Q: The target is a DUF5675 domain-containing protein from Campylobacter.

Target sequence: MRIKINRFKNIHDGTIGKLTITDDGKRLFECFTLEPAGADTTERGKDRRIPAGRYQMEWYASPSQKRMCPLLYSELVPKERYILIHPGNFPKDTAGCILVGDGYNAAGVSNSVRTYNSFFKICTGKHIEFIEITNEEGI

Starting minibinder: MPSLGQVLYNVEWISKKNIDFVEAYLKALIYMTKDFSKEEIKKVIKTLKRILKNSEKSPKNSAKVLKELKKYLEKKV

This is the structural model for those sequences.
Amino acid sequence: MRIKINRFKNIHDGTIGKLTITDDGKRLFECFTLEPAGADTTERGKDRRIPAGRYQMEWYASPSQKRMCPLLYSELVPKERYILIHPGNFPKDTAGCILVGDGYNAAGVSNSVRTYNSFFKICTGKHIEFIEITNEEGI
Amino acid sequence: MPSLGQVLYNVEWISKKNIDFVEAYLKALIYMTKDFSKEEIKKVIKTLKRILKNSEKSPKNSAKVLKELKKYLEKKV
Repeated sequence: MRIKINRFKNIHDGTIGKLTITDDGKRLFECFTLEPAGADTTERGKDRRIPAGRYQMEWYASPSQKRMCPLLYSELVPKERYILIHPGNFPKDTAGCILVGDGYNAAGVSNSVRTYNSFFKICTGKHIEFIEITNEEGI
Repeated sequence: MPSLGQVLYNVEWISKKNIDFVEAYLKALIYMTKDFSKEEIKKVIKTLKRILKNSEKSPKNSAKVLKELKKYLEKKV
């Protein structure tokens, strides 16, 4: 399976994207994402969104999230950044992590816990080869 | 690539937590071990044996996940 996050809209203090999961060209899941506002950064502790590109993941049992979450990493963004996909509805709920929801508005995403639980069940069905993050023009 | 250390951390954490989605947790842990050597699998089994020795202190669902994981891994060595 592959995950794609296409960032397509800026909101106040945040970036909205569309997450899709595909396997053998079939779409298995889709939702919206919320990340910090741009620009992209590799700096630790800057509360900014991570660079567009390809990421690997591993499962991480997060004490703060009280669940297993994907931990994203690449050569530019090491595991020690602890960039997760996890529940949260508002920009204040992320310092660089990727939040998920079933809708969005100017304030954030909606129904993040229910959306994350659906996402989690799909992601455990098969190996994730990579997570690709893309920026639309003007993001 | 998932590391041995990350798997060992995850199983310790799970052993102490009340979890939902037993099958999803089990699948995620199995997948993290997919490319492990027999030596790495043996280290995970050793940790699981230690944890399950006191399974009365673990919540029911987490103990179930870890018992099934151990059973799966024992077939791989």

A: Every structure and outcome here is a prediction, with no binding measurement behind it.

Q: The first round puts phenylalanine in place of the binder's Leu29, which touches target Met68 from helix 2. Where does this variant stand against the starting design?

A: Far behind in predicted binding. It has no reliable placement on the target. The larger, rigid ring may not fit where leucine does.

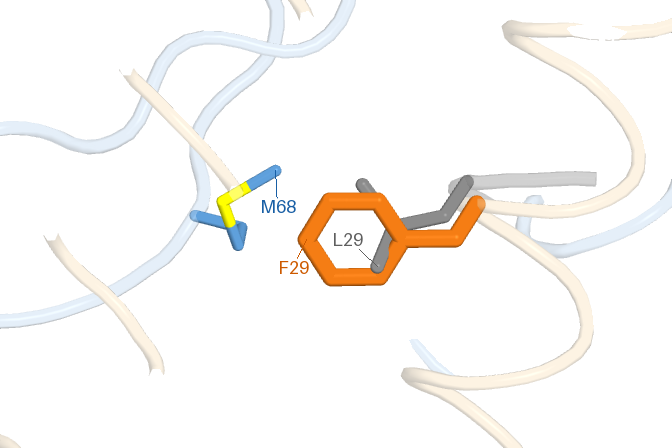
Phenylalanine in place of Leu29 near target Met68, with the old side chain gray, the new one orange and the target blue. These views use one predicted model apiece and draw its polar contacts as dashes; the text counts only contacts that most of the models share.

Q: In helix 1, the binder's Trp13 lies against target Ala61, Ser62, Lys66 and Arg67. Does methionine in its place improve or worsen binding?

A: It worsens predicted binding greatly, leaving no clear bound arrangement. This design seems to depend on the broad ring to cover that patch.

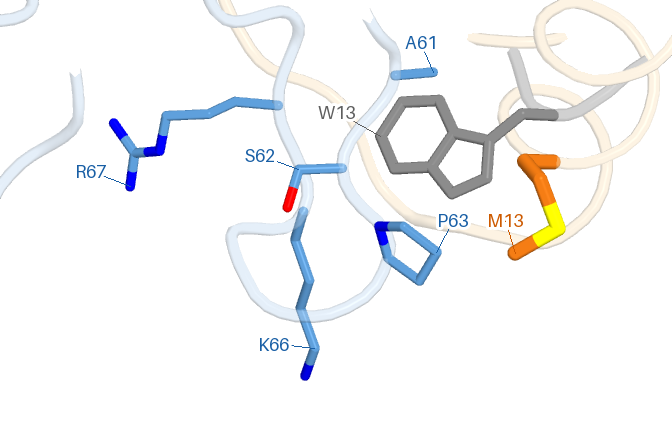
Methionine in place of Trp13, with target Ala61, Ser62, Lys66 and Arg67.

Q: Ala24, in binder helix 2, touches target Phe120 and Thr124. Could glutamate in its place weaken the interaction?

A: Yes, a large loss is predicted, and the binder's position becomes uncertain. As it stands, the interface may be unable to absorb a longer, charged side chain there.

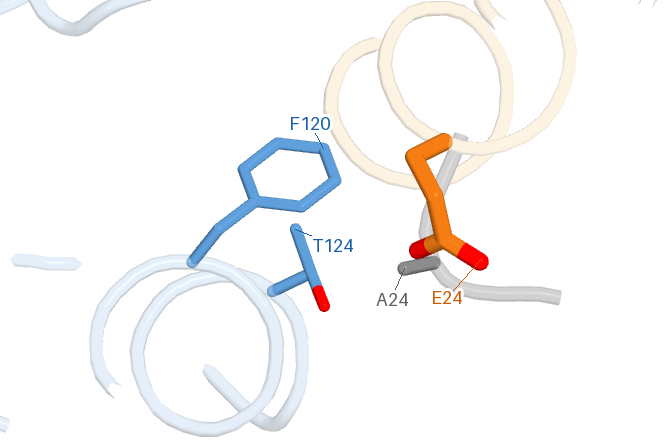
Glutamate in place of Ala24, overlaid on the earlier pose beside target Phe120 and Thr124.

Q: Next come serine in place of Pro2, phenylalanine in place of Tyr9 and glutamine in place of Met32. Pro2, in the opening loop, grazes target Glu58 and Tyr73. Tyr9, in helix 1, contacts target Tyr60 and Ala61 and hydrogen-bonds to the latter's backbone. Met32, in helix 2, meets target Trp59. Would these mutations hurt binding?

A: Yes, they are predicted to hurt badly, with no dependable complex. Losing the tyrosine hydroxyl or the nonpolar methionine could matter, but the effects cannot be separated.

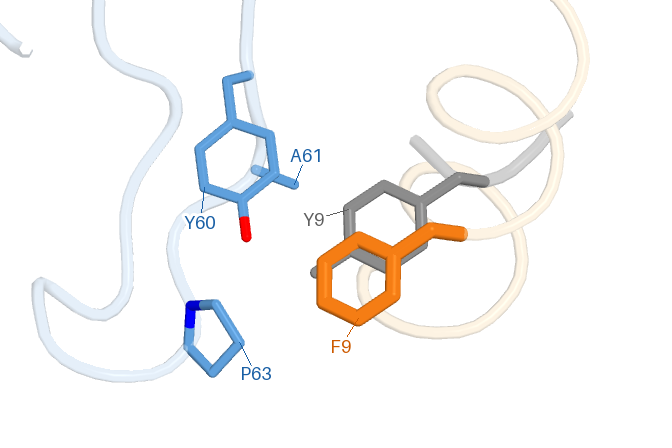
Phenylalanine in place of Tyr9, with target Tyr60, Ala61 and Pro63.

Q: Does glutamine in place of Tyr9 alone, beside target Tyr60 and Ala61, favour or disfavour binding?

A: It strongly disfavours predicted binding, and no convincing pose emerges. Glutamine can form hydrogen bonds, but probably cannot replace the ring's contact with target Tyr60.

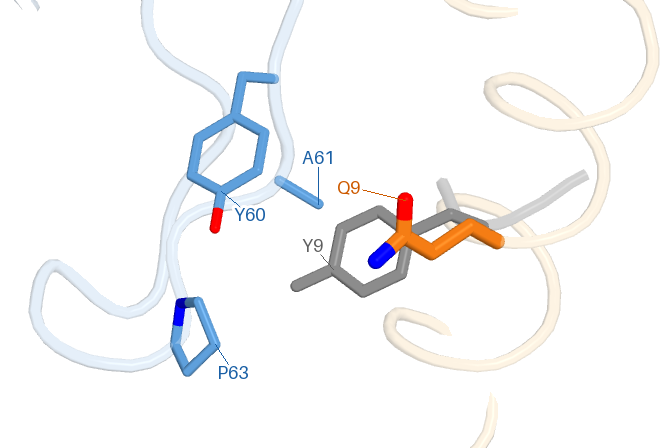
Glutamine in place of Tyr9, with target Tyr60, Ala61 and Pro63.

Q: Glutamine in place of Trp13 changes the residue covering target Ala61, Ser62, Lys66 and Arg67. Which binds more strongly, this variant or the start?

A: The start, by a wide predicted margin. The variant's contacts are unresolved. Like methionine, glutamine presumably covers too little of that surface.

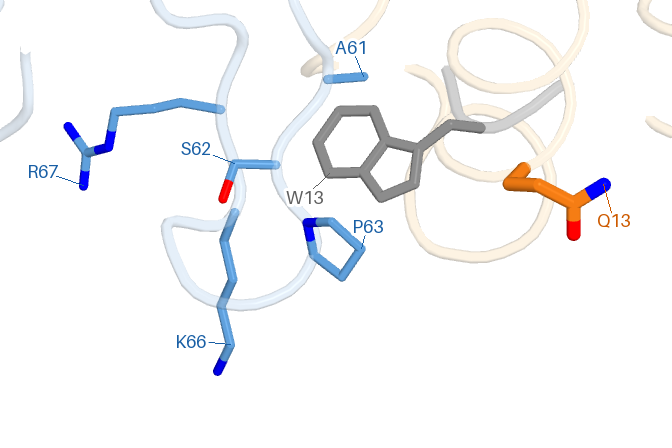
Glutamine in place of Trp13, overlaid on the earlier pose beside target Ala61, Lys66 and Arg67.

Q: Where does glutamate in place of Trp13, at the same patch, stand?

A: Far behind in the predictions, without a settled pose. Any attraction to target Lys66 and Arg67 apparently fails to make up for the ring. The start remains the working design.

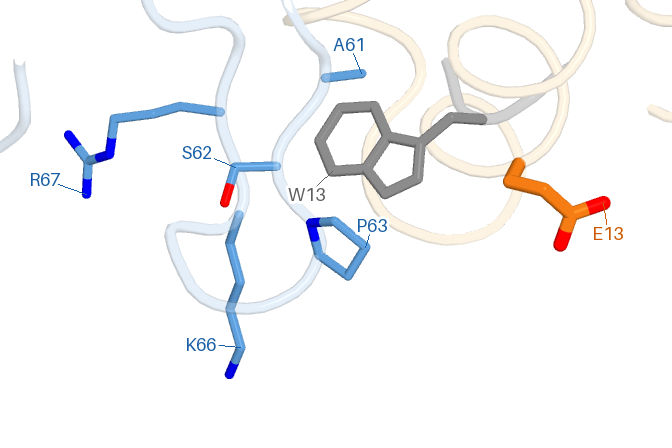
Glutamate in place of Trp13, overlaid on the earlier pose beside target Ala61, Lys66 and Arg67.

Q: Lys17, in the loop after binder helix 1, makes no lasting target contact. Does methionine in its place improve or worsen binding?

A: It improves predicted binding greatly and joins the working design. Met17 reaches target Ala61, Lys66 and Arg67. It probably removes repulsion from those two positive residues while offering a nonpolar surface to their carbon chains.

Elsewhere, binder Tyr9 trades its contact and hydrogen bond with target Ala61 for a hydrogen bond to Tyr60. Binder Asn10 and Tyr31 gain contact with target Tyr60 and Gly125, respectively, and binder Met1 loses its backbone hydrogen bond to target Tyr73.

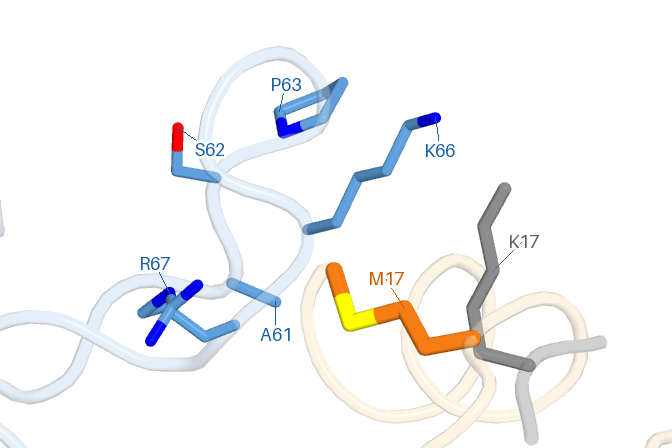
Methionine in place of Lys17, with target Ala61, Lys66 and Arg67.

Q: Now take valine in place of Ile14, arginine in place of Lys27 and glycine in place of Ala28. Ile14, in helix 1, touches target Met68. In helix 2, Lys27 touches target Thr124, and Ala28 meets target Trp59, Met68 and Thr124. Could this weaken the interaction?

A: Yes, it is expected to weaken it severely, and no bound position is reliable. Valine and glycine remove nonpolar surface, and glycine can loosen a helix, though no single mutation can be blamed.

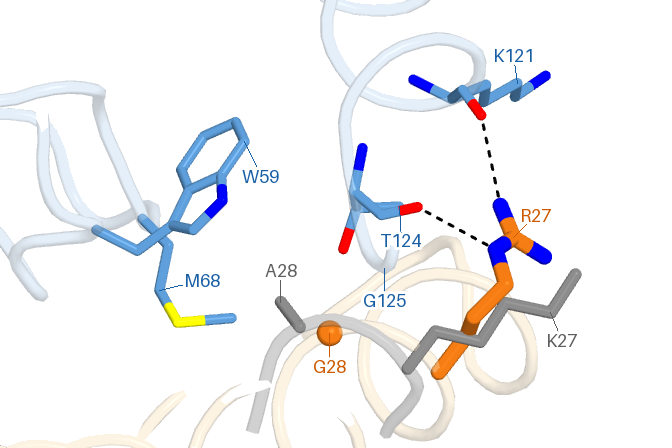
Glycine in place of Ala28 and arginine in place of Lys27, with target Trp59, Met68 and Thr124.

Q: This round has arginine in place of Gln6, methionine in place of Trp13 and glutamate in place of Ala24. Gln6, in helix 1, contacts target Glu58, Trp13 now rests on target Pro63, and Ala24 meets target Phe120 and Thr124. Would the combination hurt binding?

A: No, it is predicted to help, and all three enter the working design. Arg6 forms a salt bridge with target Glu58 and lies against Tyr60. Met13 only brushes target Ala61 and Pro63, while Glu24 contacts target Phe120, Lys121 and Thr124.

Charge pairing plausibly contributes, but its share is not isolated. Met13 and Glu24 each fare badly in the starting design, so context matters. Perhaps Met17, covering much of tryptophan's former patch, makes them tolerable.

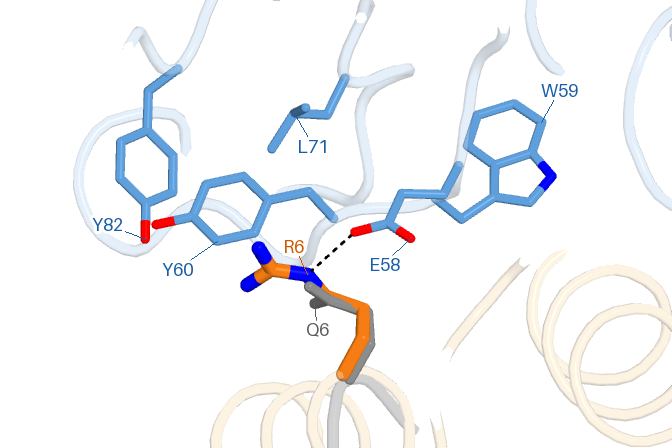
Arginine in place of Gln6, with target Glu58, Trp59 and Tyr60.

Q: Consider glutamine in place of Ser3, methionine in place of Asn10 and threonine in place of Tyr31. Ser3, in the opening loop, has no stable target partner. Asn10, in helix 1, hydrogen-bonds to the target backbone at Trp59 and Ala61 and touches Tyr60 and Ala61. Tyr31, in helix 2, lies along target Gly125, Lys126 and His127, hydrogen-bonding to the last. Does this favour or disfavour binding?

A: It heavily disfavours predicted binding, with no trustworthy pose. Methionine cannot reproduce asparagine's hydrogen bonds, and threonine lacks tyrosine's reach, so either could be responsible.

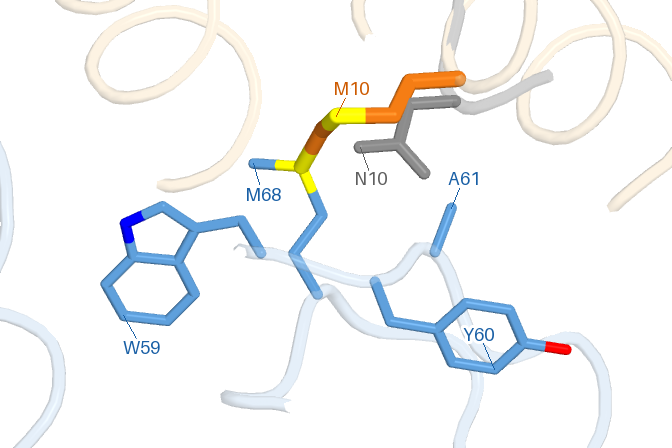
Methionine in place of Asn10, with target Trp59, Tyr60 and Ala61.

Q: Methionine in place of Asn10 now comes with tyrosine in place of Lys27 and histidine in place of Tyr31. The old residues meet the target's Trp59 to Ala61 strand, Thr124, and Gly125 to His127 loop, respectively. Which binds more strongly, this or the working design?

A: The working design, by far, according to the predictions. The variant cannot be placed with confidence. Losing Asn10 is again a suspect, but Tyr31 also changes in both rounds.

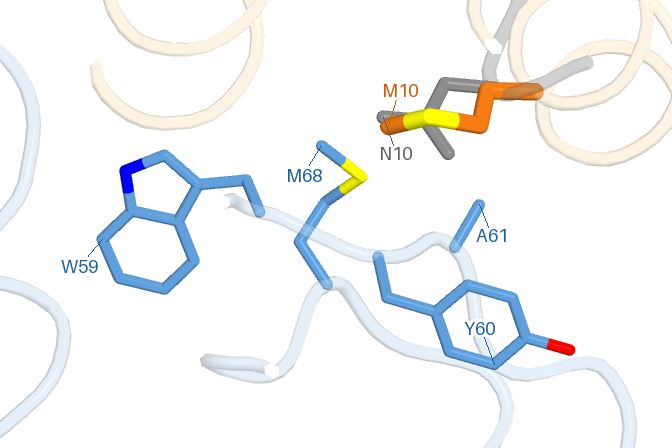
Methionine in place of Asn10, with target Trp59, Ala61 and Met68.

Q: Tyrosine goes in place of each of Arg6, Asn18 and Glu24. Arg6 pairs with target Glu58 and touches Tyr60, the loop residue Asn18 has no steady partner, and Glu24 meets target Phe120, Lys121 and Thr124. Where does this variant stand?

A: Far behind in predicted binding. Tyr6 contacts target Glu58, Trp59 and Tyr60 and hydrogen-bonds to the Trp59 backbone. Tyr18 grazes target Lys66, and Tyr24 keeps target Phe120 and Lys121. Binder Asn10 loses contact with target Tyr60, as does binder Ala28 with target Trp59. Those losses and the missing salt bridge may outweigh the new bond.

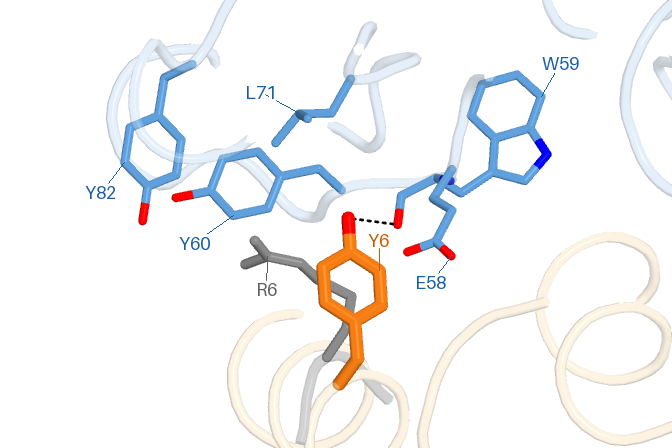
Tyrosine in place of Arg6, with target Glu58, Trp59 and Tyr60.

Q: Next are isoleucine in place of Asn10, threonine in place of Phe21 and aspartate in place of Glu24. Asn10 bonds to the target backbone, the loop residue Phe21 contacts target Asn117, Phe120 and Lys121, and Glu24 meets target Phe120, Lys121 and Thr124. Does this improve or worsen binding?

A: It worsens predicted binding sharply, leaving the complex undefined. Lost hydrogen bonds and reduced coverage of the target helix may both contribute.

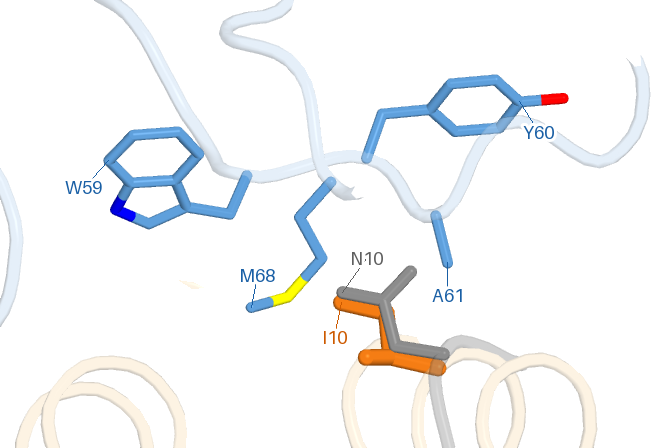
Isoleucine in place of Asn10, with target Trp59, Tyr60 and Ala61.

Q: Could aspartate in place of Met17, which lies against target Ala61, Lys66 and Arg67, weaken the interaction?

A: Yes, weaker binding is predicted. Asp17 retains only target Lys66. Nonpolar reach seems more useful here than a complementary charge on a short side chain.

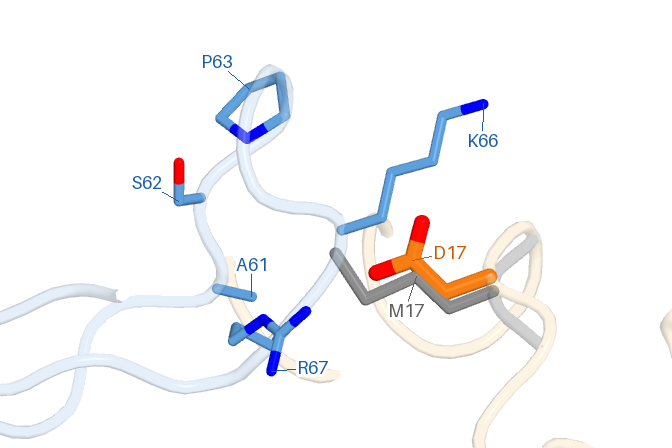
Aspartate in place of Met17, with target Ala61, Lys66 and Arg67.

Q: Would tyrosine in place of Glu24 alone, against target Phe120, Lys121 and Thr124, hurt binding?

A: No real effect is predicted, so Glu24 stays. Tyrosine keeps the same partners, suggesting that the negative charge is dispensable. The triple tyrosine variant's loss therefore probably involves position 6 or 18.

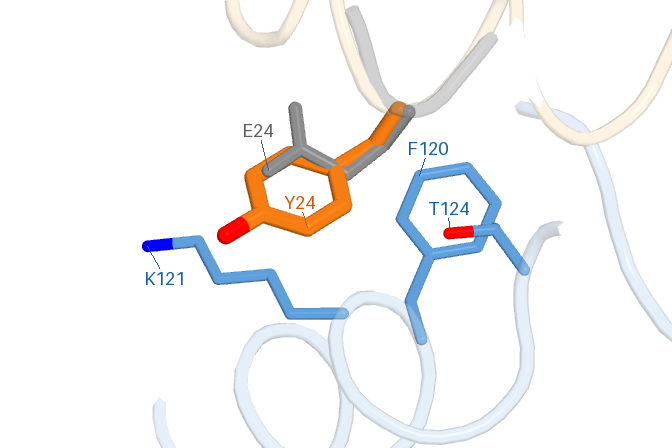
Tyrosine in place of Glu24, with target Phe120, Lys121 and Thr124.

Q: Does methionine in place of Phe21, beside target Asn117, Phe120 and Lys121, favour or disfavour binding?

A: Neither, in the predictions, and Phe21 is kept. Methionine reaches the same residues, so a sizeable nonpolar side chain appears sufficient without a ring.

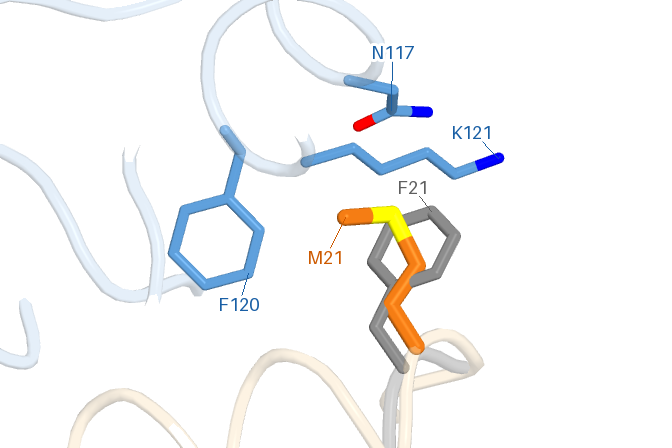
Methionine in place of Phe21, with target Asn117, Phe120 and Lys121.

Q: With arginine in place of Met32, which rests on target Trp59, does the variant or the working design bind more strongly?

A: The working design is predicted to be stronger. Arg32 finds no lasting contact, and binder Asn10, Lys27 and Ala28 lose touch with target Tyr60, Thr124 and Trp59, respectively. A charged group probably suits this nonpolar site poorly.

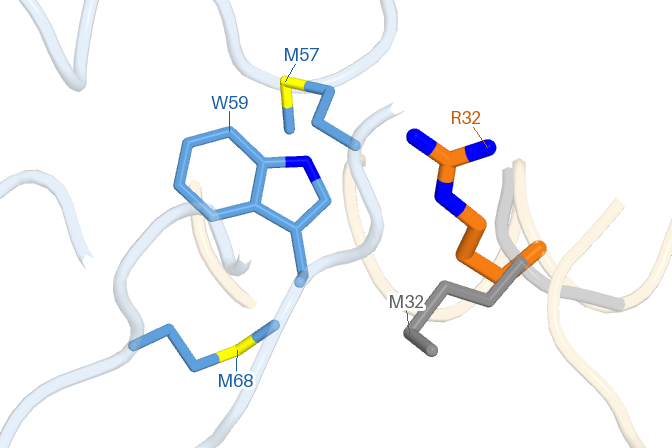
Arginine in place of Met32, with target Met57, Trp59 and Met68.

Q: Where does asparagine in place of Lys27, which touches target Thr124, stand?

A: About level in predicted binding, so Lys27 remains. Asn27 only skims target Thr124 and Gly125, suggesting that lysine's contact contributes little.

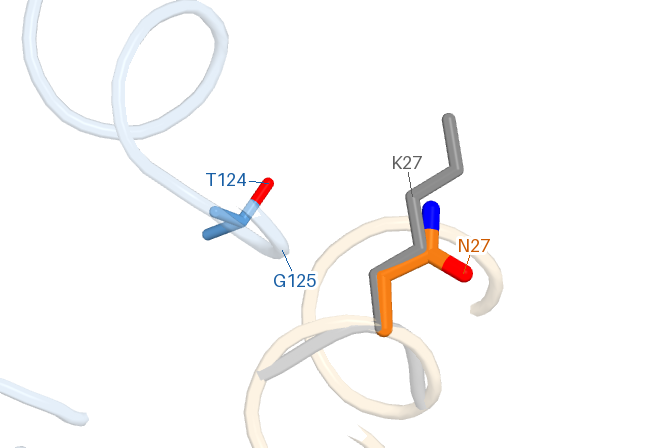
Asparagine in place of Lys27, with target Thr124 and Gly125.

Q: Which design ranks best overall?

A: The one with arginine in place of Gln6, methionine in place of both Trp13 and Lys17, and glutamate in place of Ala24. It is predicted to bind far better than the start, with a confidently modelled interface.

Its sequence: MPSLGRVLYNVEMISKMNIDFVEEYLKALIYMTKDFSKEEIKKVIKTLKRILKNSEKSPKNSAKVLKELKKYLEKKV

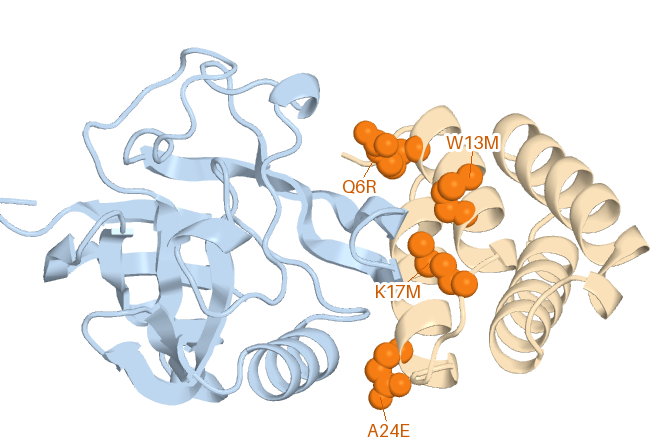
The final complex, with the target pale blue, the binder pale orange and side chains that differ from the start as orange spheres.

Q: What does this target want from a binder?

A: The predictions favour nonpolar coverage of target Ala61, Lys66 and Arg67. Methionine at binder position 17 supplies it better than lysine or aspartate, and with lysine there, Trp13 appears necessary. Along the target's Glu58 to Ala61 strand, they favour binder Arg6 for a salt bridge, Tyr9 for its ring and Asn10 for hydrogen bonds to the backbone, although the evidence for Arg6 and Asn10 comes from combined mutations.

Around target Trp59 and Met68, the favoured design keeps nonpolar Ile14, Ala28 and Met32, plus Tyr25, which is never varied. Binder Tyr31 holds the target loop at His127. Facing target Phe120, binder position 21 accepts phenylalanine or methionine, and position 24 accepts glutamate or tyrosine in the best design. Position 27 tolerates asparagine.

The predictions argue against phenylalanine at 29, glutamine at 9 and arginine at 32, and against stripping several hydrogen-bonding or nonpolar contacts at once.